Changes to an antibody Fv against a ferritin/DPS domain protein

The target is a ferritin/DPS domain-containing protein from Rhodospirillaceae.

Target sequence: MSKRSNQDVATALGVLLADSYILALKTQNYHWNVVGSDFVQLHQLFGDQYEALSGAVDEVAERIRALGFPAPASFGEFTDRASVKSTAGHPPARDMITALRDDHLTVAKSAYAVIKAAESASDDSSADLATGRVTEHEKAAWMLTALLG

Starting Fv, numbered sequentially along each chain: VH: EVQLQESGPSLVKPSQTLSLTCSVTGDSVKSRDWSWIRKFPGNKLEYMGYIDKSGSASYHPSLKSRISITRDTSKNQYYLQLNSVTTEDTATYYCARHDGRYWGQGTSVTVSS VL: DIVLTQSPATLSVTPGDSVSLSCRASQSVLRRLHWYQQKSHESPRLLIKYADIRVSGIPSRFSGSGSGTDFTLSINSVETEDFGMYFCQQIFGKPSTFGGGTKLEIK

Every structure and every effect on binding described here is a computed prediction rather than a measurement.

The first mutant combines light-chain Arg31→Trp, Tyr50→Val and Ile53→Asn, and it ranks far lower than its parent, the starting design. In the parent these residues cover a helical patch of the target: Arg31 lies against Tyr112, Tyr50 against Tyr112, Ile115 and Thr131, and Ile53 against Ile115 and Glu119. The mutant cannot be placed reliably. A small valine and a polar asparagine probably cover this patch poorly, though no single change can be blamed.

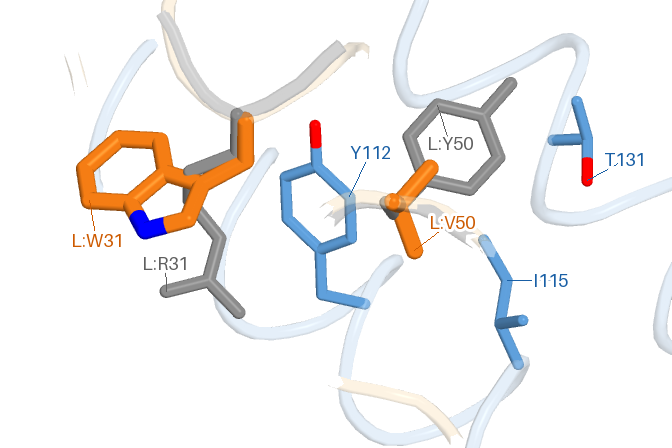
Light-chain Arg31→Trp and Tyr50→Val overlaid on the parent's pose, with old side chains gray, new ones orange, and target Tyr112, Ile115 and Thr131 blue. Throughout, dashed lines are the polar contacts of just the one model drawn; the text follows the consensus of the predictions, so the two can differ.

Heavy-chain Arg97→Leu with light-chain Leu30→Ser, Arg32→Leu and Ser56→Asp also ranks far lower. The parent's arginines form salt bridges, Arg97 to target Asp124 and Arg32 to target Glu138, which Leu30 also touches. Ser56 hydrogen-bonds to target Glu119 and Ser122. No dependable pose emerges, but removing positive charge and adding a carboxylate plausibly suits this acidic surface badly.

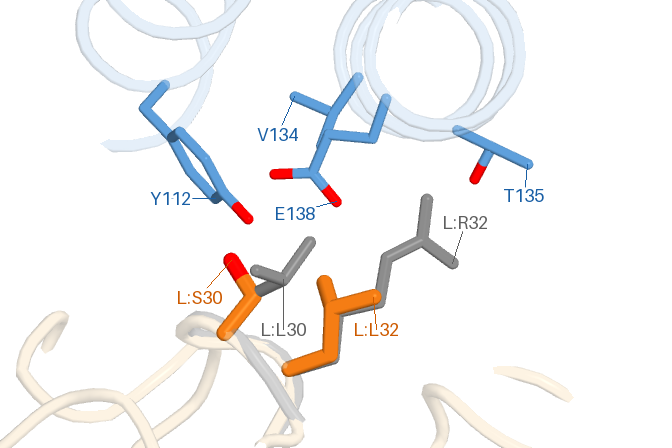
Light-chain Arg32→Leu and Leu30→Ser on the parent's pose, with target Tyr112, Val134, Thr135 and Glu138.

Combining heavy-chain Arg32→Trp with light-chain Arg31→Tyr and Ser56→Asp gives a much lower rank and an uncertain pose. The changes remove the arginines that pair with target Asp124 and lean on target Tyr112, and again put aspartate at a position facing target Glu119. Repulsion there could contribute, but it is not tested alone.

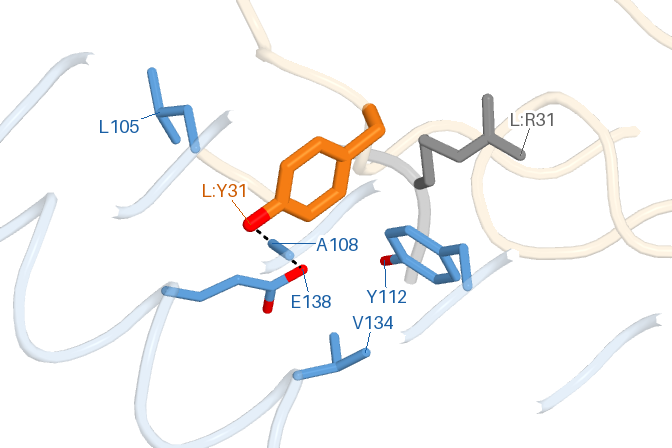
Light-chain Arg31→Tyr, with target Tyr112, Val134 and Glu138.

A mutant carrying heavy-chain His98→Lys and light-chain Val29→Ile, Arg32→Gly and Ser56→Arg ranks higher and becomes the parent. Arg56 keeps the serine's hydrogen bonds, lies along target Glu119 and Ser122, and adds salt bridges to target Glu119 and Asp124. Meanwhile Gly32 gives up the bridge to target Glu138, and heavy-chain Arg32 loses its own to Asp124. Heavy-chain position 98 and light-chain position 29 make no lasting target contact before or after. The new arginine looks well matched to its acidic neighbours, but the gain belongs to the four changes together.

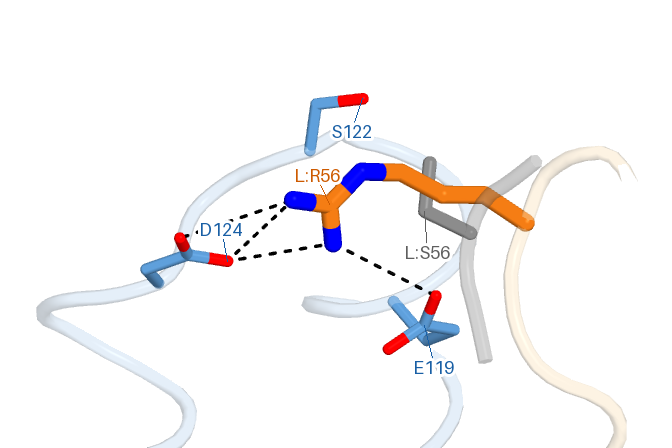
Light-chain Ser56→Arg, with target Glu119, Ser122 and Asp124.

Light-chain Ile53→Arg, on its own, ranks far lower than this parent. The isoleucine rests on target Ile115, Lys116 and Glu119, whereas the arginine mutant finds no well-defined placement. Although Glu119 offers a possible charge partner, this spot seems to prefer a compact hydrophobic group, and Lys116 may repel the new charge.

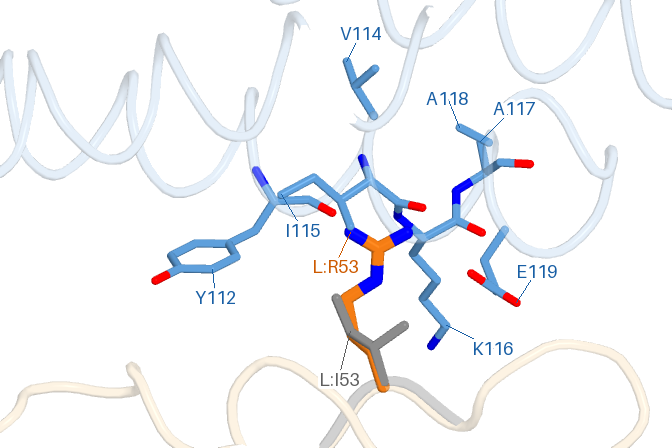
Light-chain Ile53→Arg on the parent's pose, with target Ile115, Lys116 and Glu119.

The reversion light-chain Arg56→Ser leaves the rank about the same, and the parent keeps arginine. Serine holds the hydrogen bonds to target Glu119 and Ser122 but loses the salt bridges and packing. Heavy-chain Arg32 now bridges to target Asp124 and Asp128, which may compensate. So Arg56 alone is unlikely to explain the earlier gain.

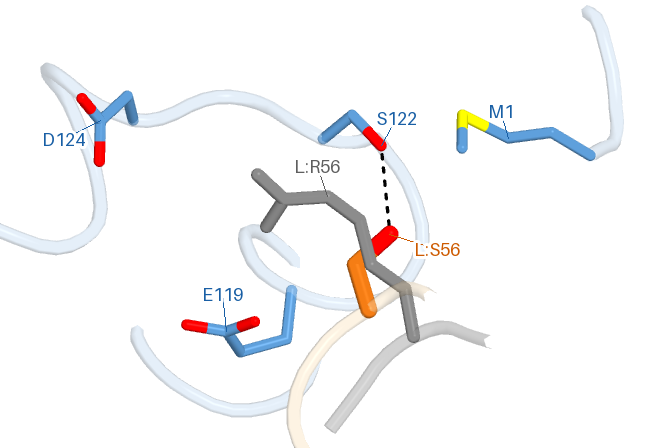
Light-chain Arg56→Ser, with target Glu119, Ser122 and Asp124.

Heavy-chain Tyr102→Phe with light-chain Leu30→Gly and Arg56→Gly ranks roughly level with the parent and is not carried forward. Either ring at 102 only grazes target Asp124. Gly30 loses the contact with target Glu138, and Gly56 retains just the backbone hydrogen bond to target Glu119. Heavy-chain Arg32 again bridges to Asp124 and touches target Asp128, while heavy-chain Asp27 brings a like charge near Asp124. The side chains of Leu30 and Arg56 appear dispensable in this setting.

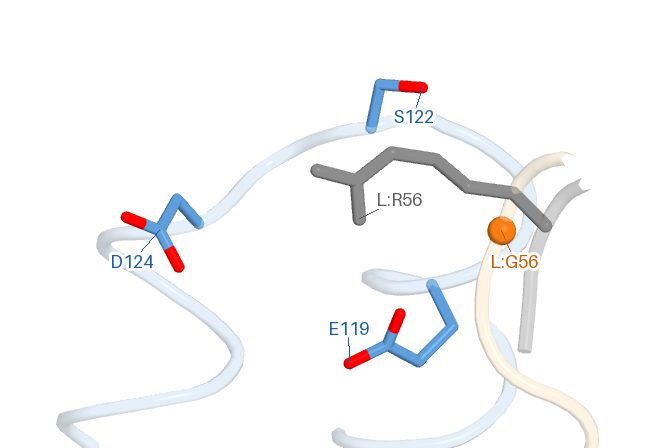
Light-chain Arg56→Gly, with target Glu119, Ser122 and Asp124.

With light-chain Lys49→His, the design ranks far lower. This framework lysine lies against target Glu119 and forms a salt bridge with it. Histidine is shorter and mostly neutral, so it probably cannot maintain that pairing, and the modelled complex becomes unreliable.

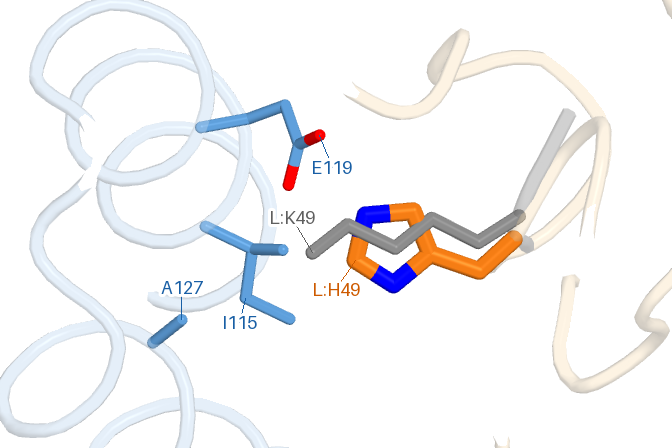
Light-chain Lys49→His, with target Ile115, Glu119 and Ala127.

Light-chain Ile53→Gln likewise ranks much lower, with no trustworthy pose. Glutamine is uncharged, so repulsion cannot be the whole story at this position. What it shares with arginine is a flexible chain with a polar end, likely a poor substitute for branched hydrocarbon against target Ile115 and the aliphatic stems of target Lys116 and Glu119.

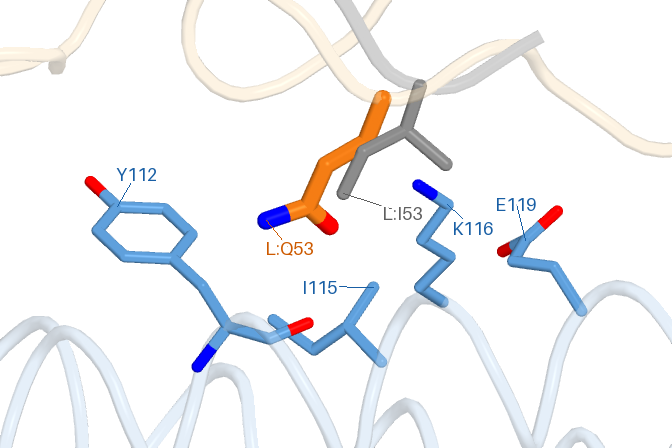
Light-chain Ile53→Gln, with target Tyr112, Ile115, Lys116 and Glu119.

Next come heavy-chain Arg32→His and light-chain Arg31→Leu, Ile53→Tyr and Arg56→Tyr, which together rank far lower. In the parent, Arg32 touches target Asp124, Arg31 touches target Tyr112, and Arg56 pairs with target Glu119 and Asp124. The mutant sheds considerable positive charge, and tyrosine may be too bulky for the isoleucine's seat on target Ile115. Its placement is too uncertain to distinguish these explanations.

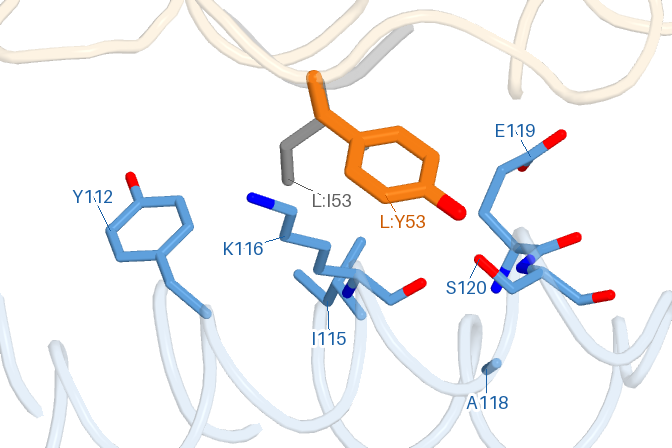
Light-chain Ile53→Tyr on the parent's pose, with target Tyr112, Ile115, Lys116 and Glu119.

Light-chain Phe92→Tyr ranks higher, and this mutant becomes the parent. Phenylalanine has no consistent target contact, and tyrosine just brushes target Glu138. Elsewhere, heavy-chain Asp99 no longer sits close to the like charge of target Asp124, and light-chain Tyr50 loses touch with target Thr131. The added hydroxyl may suit this polar edge, but such a slight contact does not clearly explain the gain.

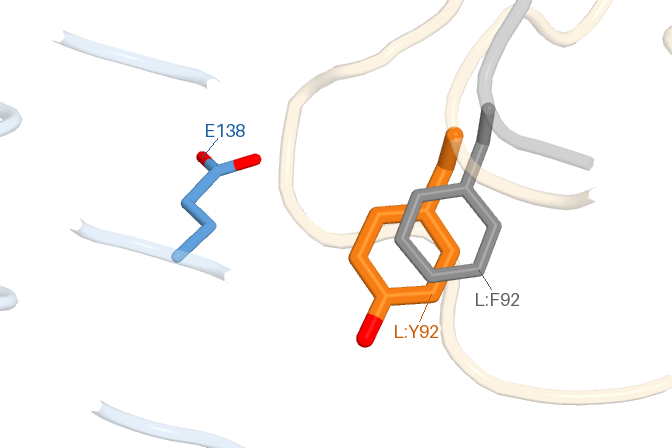
Light-chain Phe92→Tyr, with target Glu138.

The charge reversal light-chain Lys49→Glu ranks far lower. It replaces the salt-bridge partner of target Glu119 with another carboxylate, and no convincing complex results. Taken with the histidine mutant, this suggests that the position needs a long, positively charged side chain.

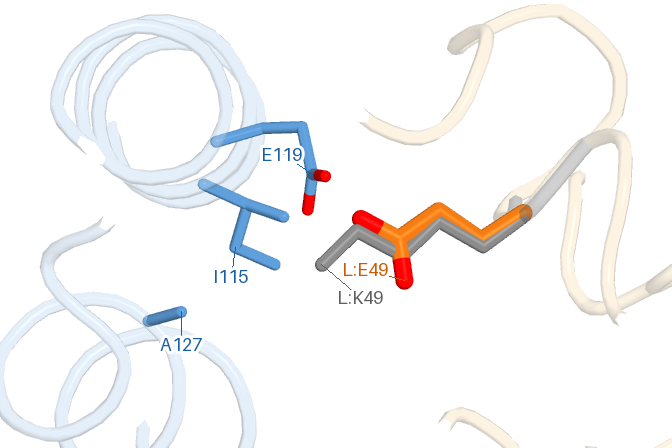
Light-chain Lys49→Glu on the parent's pose, with target Ile115, Glu119 and Ala127.

Light-chain Lys49→Thr, Arg56→Lys and Tyr92→Pro together rank much lower and leave the pose unresolved. Lys56 preserves the charge that faces target Glu119 and Asp124, while proline removes the glancing contact with target Glu138 and may distort its loop. Losing the Lys49 bridge to Glu119 is the likeliest cause, given the single changes there, although this mutant does not isolate it.

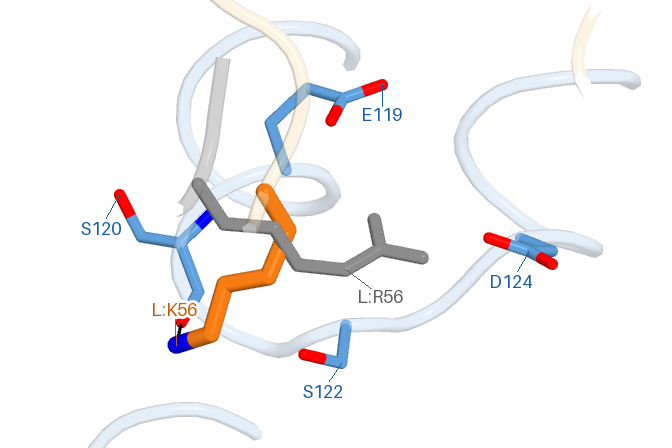
Light-chain Arg56→Lys, with target Glu119, Ser120, Ser122 and Asp124.

Heavy-chain Ser58→Thr with light-chain Tyr50→Phe and Ile91→Ser ranks higher, and all three changes are kept. Phe50 stays against target Tyr112 and Ile115 and regains the contact with target Thr131, so a ring without the hydroxyl may fit this largely nonpolar patch better. The other two positions make no persistent target contact before or after, though they could act indirectly. The gain comes even with heavy-chain Asp99 back near target Asp124.

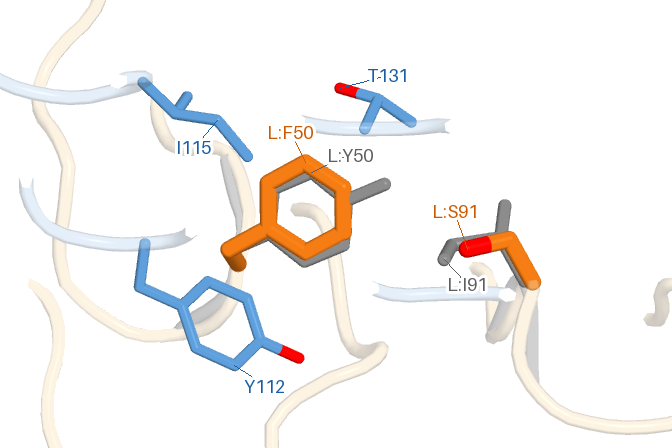
Light-chain Tyr50→Phe and Ile91→Ser, with target Tyr112, Ile115 and Thr131.

That mutant is the best design overall, ranking far higher than the start, with a confidently predicted interface. It carries heavy-chain Ser58→Thr and His98→Lys, and light-chain Val29→Ile, Arg32→Gly, Tyr50→Phe, Ser56→Arg, Ile91→Ser and Phe92→Tyr.

Final sequence: VH: EVQLQESGPSLVKPSQTLSLTCSVTGDSVKSRDWSWIRKFPGNKLEYMGYIDKSGSATYHPSLKSRISITRDTSKNQYYLQLNSVTTEDTATYYCARKDGRYWGQGTSVTVSS VL: DIVLTQSPATLSVTPGDSVSLSCRASQSILRGLHWYQQKSHESPRLLIKFADIRVRGIPSRFSGSGSGTDFTLSINSVETEDFGMYFCQQSYGKPSTFGGGTKLEIK

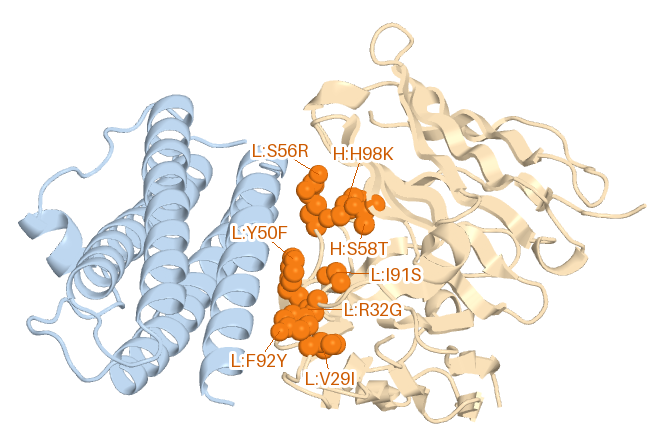
The final complex, with the target pale blue, the binder pale orange and side chains that differ from the start as orange spheres.

The predictions favor a binder that covers target Tyr112 and Ile115 with hydrophobic side chains and meets the neighbouring acids with positive charge. The clearest preferences, each supported by single changes, are light-chain Ile53 against target Ile115 and light-chain Lys49 paired with target Glu119. An aromatic ring at light-chain 50 and light-chain Arg31 complete the cover over target Tyr112, though both are only changed in groups. In the final model, heavy-chain Arg97 bridges to target Asp124, heavy-chain Arg101 to target Glu119 and Asp124, and heavy-chain Lys53 to target Asp128, but their individual contributions are untested.

The edges look more forgiving. Light-chain 56 keeps its backbone hydrogen bond as arginine, serine or glycine, the salt bridge to target Glu138 can be given up, and tyrosine is favored over phenylalanine at light-chain 92. The predictions argue against polar or charged replacements for light-chain Ile53 and against losing the positive charge at light-chain 49. Less certainly, because the evidence comes from combined changes, they also disfavor a bulky ring at light-chain 53, aspartate at light-chain 56 and the removal of several interface arginines at once.